User: The target is a 2Fe-2S iron-sulfur cluster binding domain-containing protein from Myxococcia: MATVRFLNTDDGEVEVEVPLGTSLLEAAQKAHAPEGSACGGVCACSTCHVHVKKGLNLLSEMEDEENDILDKAFDVEAVSRLGCQAKVEREGVLEVVITRESYETWYNEHPKERHARDERIKLTGSPRTRP
The starting nanobody, numbered sequentially, is: QVQLQESGGGSVQAGGSLTLSCAASGYDDDFPYMGWFRQAPGKENEGVAAISPKGRRTTYADSVKGRFTISRDNAKDTVYLRMNSLKPEDTAIYYCASGRSLRYLTTNADYWGQGTQVTVSS

Computed backbone of the complex, before any changes:
């Protein structure tokens, strides 16, 4: 099992435990973190783009196809990965930041949740689901 | 903060050999993809060799294949470039570099060392 901690969800830090072989996109789905996936996880788009602030060496190596998609993405950094391609291969703790593009893509894919978030911001000034 | 420090540069006669070292620090448990670039006088920077985090995969520029070998010792956080059969055309400043993938390190890097001079005389 590995711990995947998403640092910047609407509710702040959220973490989940996942078995080895789990992708960061799958981990986000388990955590209910807003990581988008416009291509459905087939490495055809950059909307699952995350920054891995800790634990890069716990993940599978980046293949050429992932690299080429990332070169076209927004906000690419040394710690960038496509969440659908980065699979946990070793136990430990990963700290993951969801990129702005990925966050917006998730809400575009989930219009009911987008509406609910917009209402929360309007009423409370915050996207948080928990007080 | 990532720091890369090259050593082992110097002068050598054509046909000779030289080994460069790069000490890497500032990486917690995340040992990166590493590579070497070089810039000859009046030329653009070019990727020479790169190696994956565990050393299982390597890439080389066509101009150095069969003559240069990249390796790493992760216990010492050190990457090496063994250069054999050196030619005057190999004269350049050699830079240690790190990046996110082998493909990326063919043309670019996320972090760079300060460089070490290699001079090959005829």
């Amino acid at each position: 099992m590995a711990t995947v901690r998403f640092l910047n969800t609407d509710d702040g830090e959220v973490e989940v435990e996942v078995p080895l072989g789990t992708s960061l996109l799958e981990a986000a789905q388990k955590a209910h973190a807003p990581e988008g996936s416009a291509c459905g996880g087939v490495c055809a788009c950059s909307t699952c783009h995350v920054h891995v602030k800790k634990g890069l060496n716990l993940l599978s190596e980046m293949e050429d196809e992932e690299n080429d998609i990332l070169d076209k993405a927004f906000d690419v950094e040394a710690v960038s990965r496509l969440g659908c391609q980065a699979k946990v291969e070793r136990e430990g703790v990963l700290e993951v930041v969801i990129t702005r593009e990925s966050y917006e893509t998730w809400y575009n894919e989930h219009p009911k949740e987008r509406h609910a978030r917009d209402e929360r911001i309007k009423l409370t000034g915050s996207p948080r689901t928990r007080p | 903060q990532v720091q890369l420090q090259e050593s082992g540069g110097g002068s050598v006669q054509a046909g000779g050999s030289l080994t460069l070292s790069c000490a890497a620090s500032g990486y917690d448990d995340d040992f990166p993809y590493m590579g070497w670039f070089r810039q000859a006088p009046g030329k653009e920077n070019e990727g020479v060799a790169a190696i994956s985090p565990k050393g299982r995969r390597t890439t080389y520029a066509d101009s150095v294949k069969g003559r240069f070998t990249i390796s790493r010792d992760n216990a010492k956080d050190t990457v090496y470039l063994r250069m054999n059969s050196l030619k005057p055309e190999d004269t350049a400043i050699y830079y240690c570099a790190s990046g996110r993938s082998l493909r990326y390190l063919t043309t670019n890097a996320d972090y760079w060392g300060q460089g070490t001079q290699v001079t090959v005389s005829s």

Advisor: Every structure and outcome here is computed rather than measured.

User: Binder D110 rests against target A78. Does D to N at position 110 tighten the hold?

Advisor: Seemingly yes, by prediction, and the edit is kept. N110 still touches A78; shedding a negative charge probably suits this acidic surface.

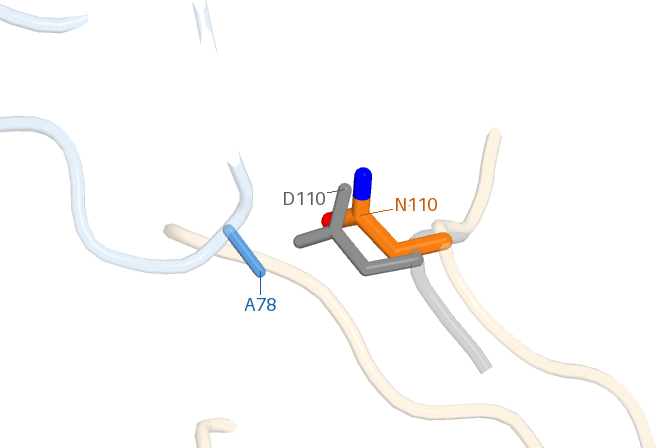
D to N at position 110, with the old side chain gray, the new orange and target A78 blue. Dashes in these pictures mark polar contacts in a single prediction; the description keeps to bonds found in a majority of the models.

User: Binder R103 touches target N67 and forms salt bridges with D64 and D68. How is binding affected by R to K at position 103?

Advisor: It isn't, really, in the prediction, so R103 stays. Lysine bridges only to D68, while binder R56 gains a bridge to target E61, perhaps compensating.

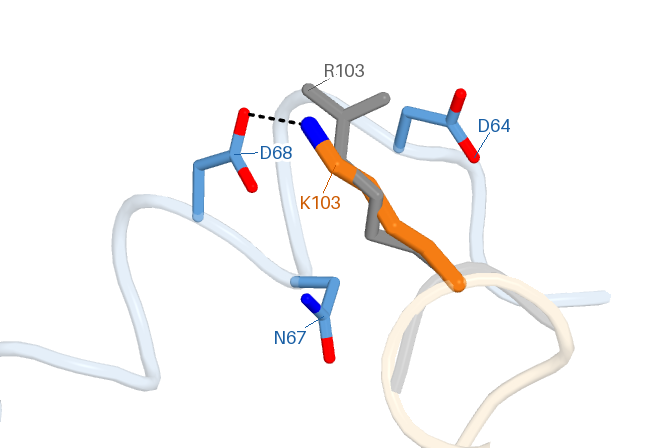
R to K at position 103, beside target D64, N67 and D68.

User: Binder S52 hydrogen-bonds to target E61, P53 grazes it, and R103 pairs with the two aspartates. With S to R at position 52, P to V at 53 and R to N at 103, is binding kept, gained or lost?

Advisor: A large loss is predicted, with no reliable placement. Losing R103's salt bridges may contribute, but no edit is isolated.

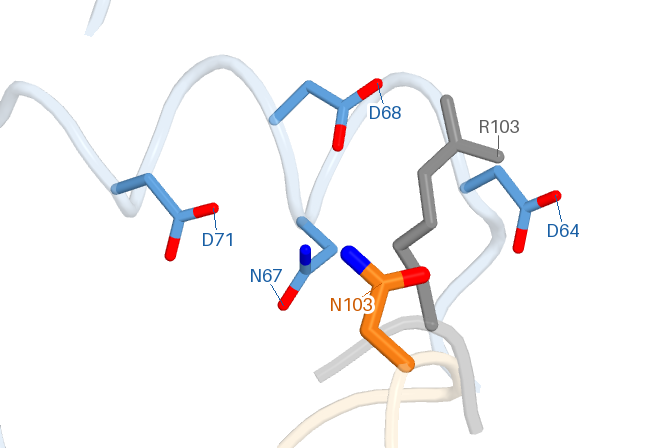
R to N at position 103, overlaid on the earlier pose near target D64, N67 and D68.

User: Binder S101 touches target M62 and hydrogen-bonds to N67; binder N110 meets target A78. Do S to D at position 101 and N to G at 110 strengthen the grip?

Advisor: Seemingly not; the predicted grip loosens sharply, leaving the pose uncertain. Nearby target acids may repel the aspartate, though the glycine could also matter.

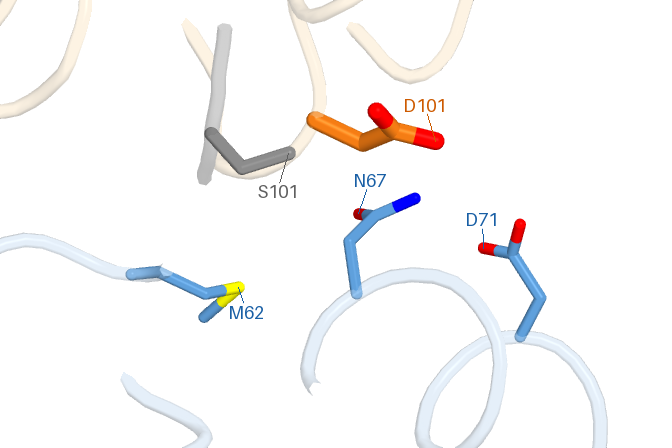
S to D at position 101, overlaid on the earlier pose near target M62, N67 and D71.

User: Binder P53 grazes target E61, while binder K54 bonds to target L59's backbone and pairs with E89. How do P to V at position 53 and K to I at 54 affect binding?

Advisor: Positively, by prediction; both enter the best design so far. V53 sits against target L56 and N57, I54 against N57, and binder Y33 gains a hydrogen bond to target E61. The new contacts plausibly outweigh those lost.

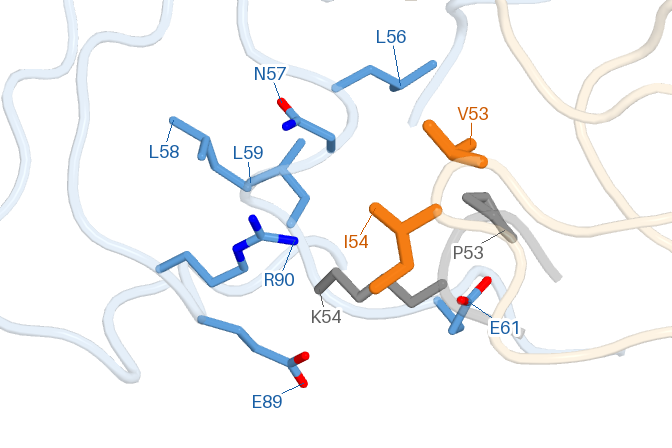
P to V at position 53 and K to I at 54, near target L56, N57, E61 and E89.

User: Binder G55 has no stable contact. Does G to S at position 55 keep, gain or lose binding?

Advisor: A gain is expected, and the edit carries forward. S55 hydrogen-bonds to target E61 through backbone and side chain, and binder R57 also pairs with E61. Surrounding that carboxylate with donors probably helps.

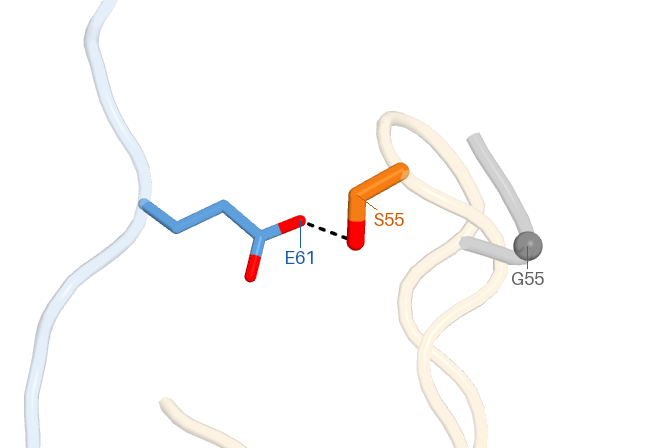
G to S at position 55 near target E61, with the old binder overlaid on the new pose.

User: Binder Y33 touches target E61 and bonds to M62's backbone; binder I54 meets target N57. Do Y to T at position 33 and I to S at 54 tighten the hold?

Advisor: Seemingly not; the predicted grip stays similar, so neither is kept. T33 makes no lasting contact, while S54 bonds to E61 in place of binder S55. New contacts from binder D30 and P32 may offset the losses.

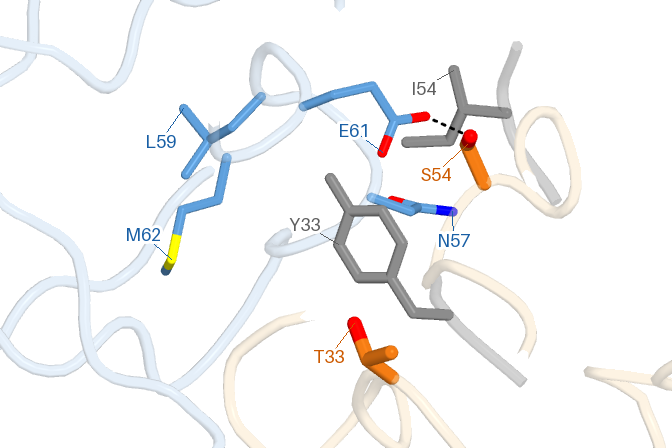
Y to T at position 33 and I to S at 54, near target N57, E61 and M62.

User: Binder Y33 contacts target E61 and M62, R103 the aspartates, and N110 target A78. How do Y to F at position 33, R to S at 103 and N to Q at 110 affect binding?

Advisor: Very negatively, in the prediction, with no dependable pose. Removing a hydroxyl and a positive charge may cost polar bonds, but the edits cannot be separated.

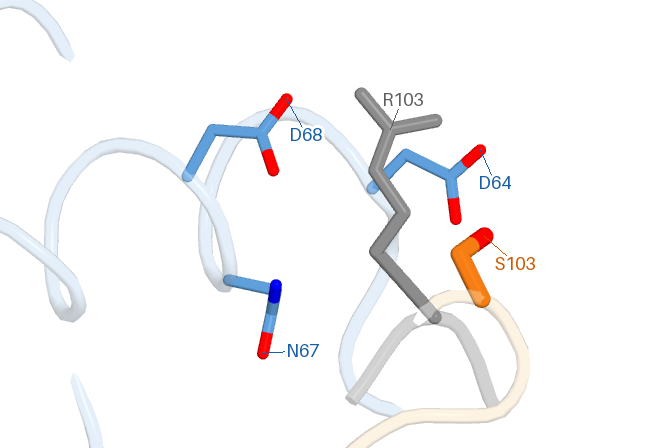
R to S at position 103, overlaid on the earlier pose near target D64, N67 and D68.

User: Binder D29 brushes target N57, D30 lacks a stable contact, and Y111 touches target A78. With D to G at positions 29 and 30 and Y to F at 111, is binding kept, gained or lost?

Advisor: A gain is predicted, making this mutant the best design so far. Both glycine backbones bond to N57, F111 retains A78, and binder Y27 gains contacts with target V52, K53 and K54. A more flexible, less acidic loop may settle closer, though no single edit can be credited.

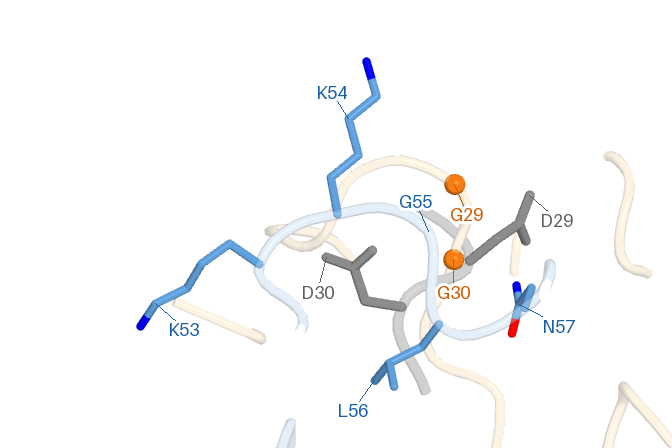
D to G at positions 29 and 30, beside target K53 through N57.

User: Binder G29's backbone bonds to target N57. Does G to R at position 29 strengthen the grip?

Advisor: Seemingly not; the modelled grip loosens greatly, and no clear pose emerges. Arginine may be too bulky for the loop's present fit.

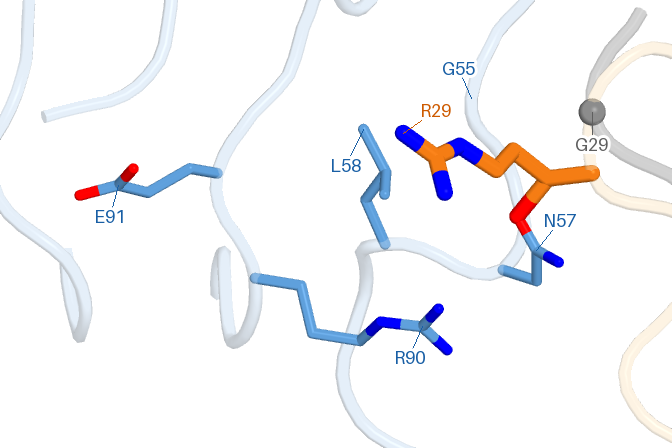
G to R at position 29, near target G55, N57 and R90.

User: Binder P32 lies against target L56 and N57. How does P to L at position 32 affect binding?

Advisor: Very negatively, by prediction, without a trustworthy placement. Proline's rigid ring may hold this loop in shape.

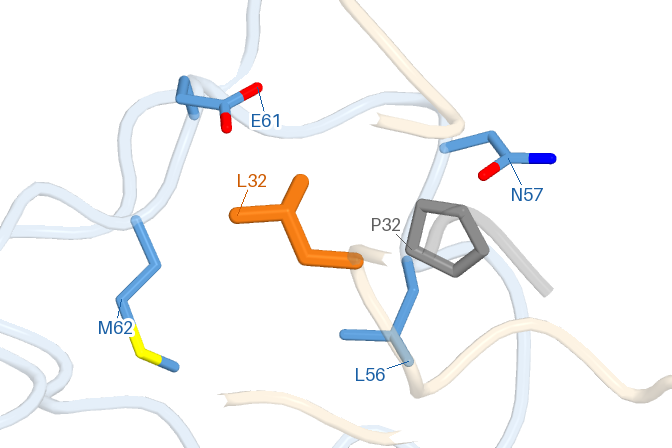
P to L at position 32, overlaid on the earlier pose near target L56 and N57.

User: Binder F31 touches target L56 and A78; binder Y33 contacts target E61 and M62. Do F to I at position 31 and Y to H at 33 keep, gain or lose binding?

Advisor: A large loss is expected. I31 has no lasting contact and H33 only skims E61, suggesting the smaller side chains fall short.

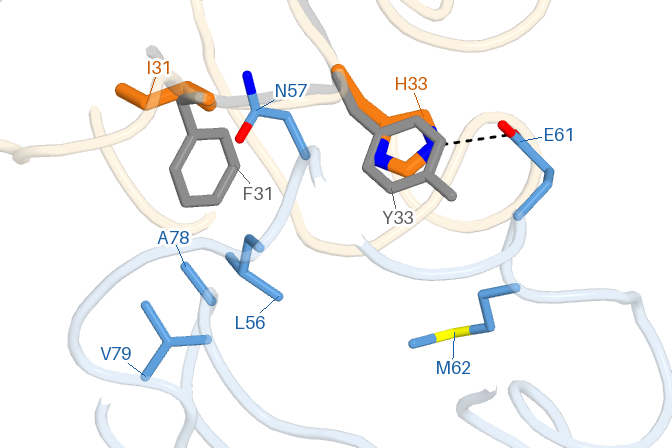
F to I at position 31 and Y to H at 33, near target L56, E61, M62 and A78.

User: Binder Y27 bonds to the backbone of target V52, K54, G55 and L56; binder G30 bonds to target N57. Do Y to L at position 27 and G to Y at 30 tighten the hold?

Advisor: Seemingly not; the predicted grip is far looser. Y30 leans on N57, but L27 disengages and binder G29 and F31 lose contacts. Leucine's side chain cannot hydrogen-bond, which probably contributes.

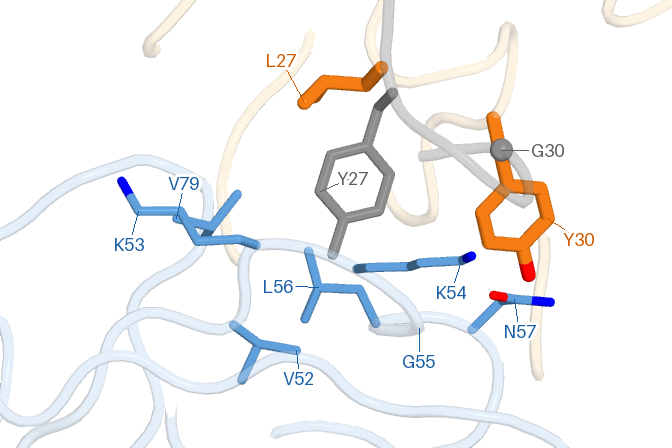
Y to L at position 27 and G to Y at 30, beside target V52 through N57.

User: Binder Y27 and Y33 bond to target backbone, and P32 touches target L56 and N57. How do Y to K at position 27, P to G at 32 and Y to F at 33 affect binding?

Advisor: Very negatively, as modelled, with the pose unresolved. Losing two hydroxyls and proline's rigidity together may unseat the loop.

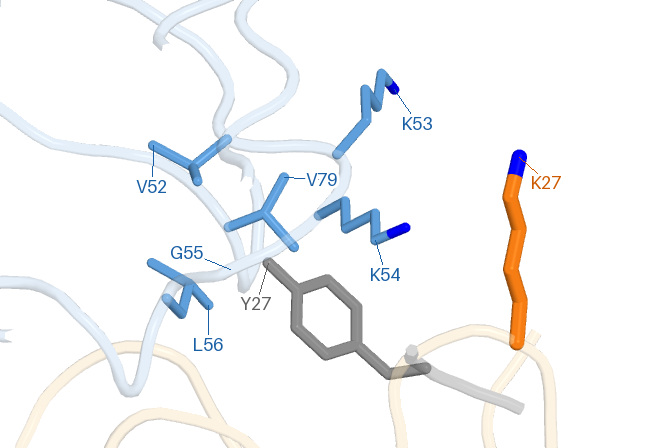
Y to K at position 27, overlaid on the earlier pose near target V52 through L56.

User: Binder I54 touches target N57 and E61, and binder S55 bonds to E61. Do I to L at position 54 and S to G at 55 keep, gain or lose binding?

Advisor: A large loss is predicted. L54 meets target N57 and R90, G55 hardly reaches E61, and binder F31 loses its packing. The missing serine bonds probably matter, consistent with their earlier benefit.

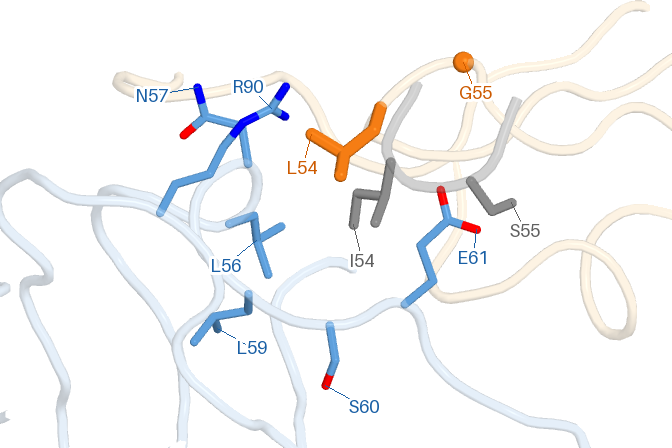
I to L at position 54 and S to G at 55, near target N57, E61 and R90.

User: Binder F31 touches target L56 and A78, and R57 pairs with target E63. Binder R100 lies along target M62, L70, V76 and A78, bonding to N67 and D71. Do F to W at position 31, R to F at 57 and R to Y at 100 strengthen the grip?

Advisor: Seemingly not; the computed grip loosens drastically, with no convincing pose. Lost salt bridges and added bulk are both plausible causes.

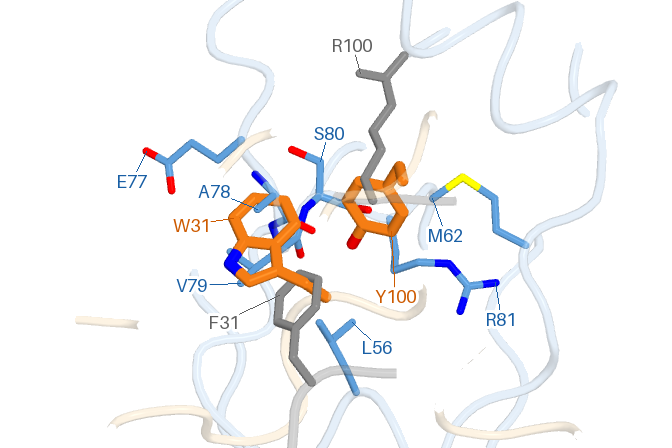
F to W at position 31 and R to Y at 100, overlaid on the earlier pose near target L56, M62 and A78.

User: Binder R56 has no consistent contact. How does R to S at position 56 affect binding?

Advisor: Hardly at all, by prediction, so R56 stays. S56 also lacks a partner, suggesting a peripheral position, although binder I54 stops touching target E61.

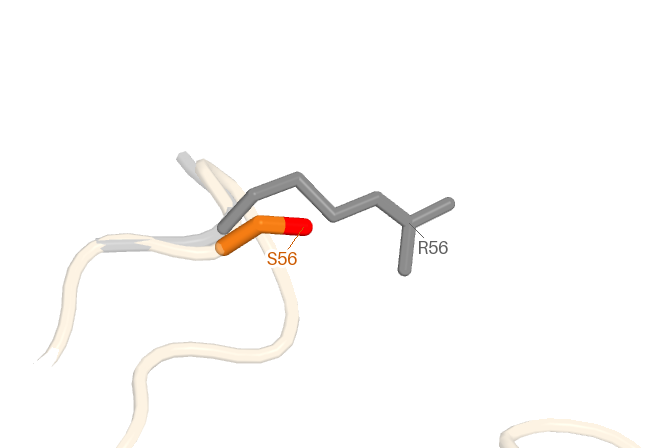
R to S at position 56, with no target residue close enough to draw.

User: Which design is best overall?

Advisor: This one, predicted to bind far better than the start: QVQLQESGGGSVQAGGSLTLSCAASGYDGGFPYMGWFRQAPGKENEGVAAISVISRRTTYADSVKGRFTISRDNAKDTVYLRMNSLKPEDTAIYYCASGRSLRYLTTNANFWGQGTQVTVSS
It carries G29, G30, V53, I54, S55, N110 and F111, and confidence in its modelled interface is moderate.

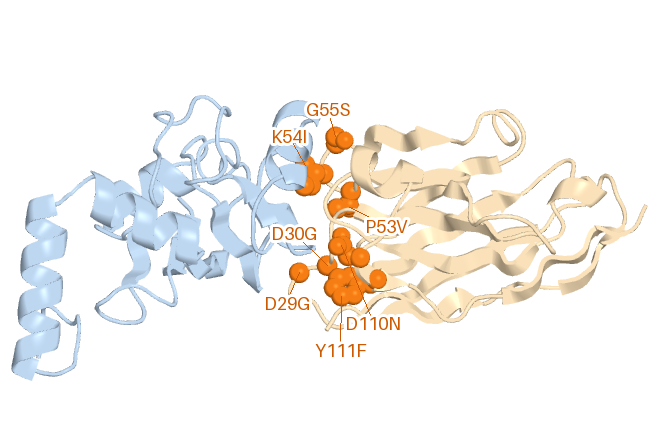
The final complex, target pale blue and binder pale orange, with changed side chains as orange spheres.

User: What does this target want from a binder?

Advisor: In the binder's CDR1 loop, the predictions favor Y27 bonding to target backbone, glycines at 29 and 30 beside target N57, and aromatic F31 and rigid P32 against target L56. In CDR2, they favor small hydrogen-bond donors, S52 and S55, around target E61, branched V53 and I54, and R57 opposite target E63. In CDR3, they favor positive charges at 100 and 103 facing target D71, D64 and D68, small polar S101, and neutral N110 beside target A78.

They tolerate lysine at binder position 103, serine at 56, and threonine at 33 together with serine at 54. They disfavor arginine at 29 and leucine at 32. Judging only from combined edits, they also argue against an acid at 101, replacing Y27 or F31, and removing the charges at 100 or 103.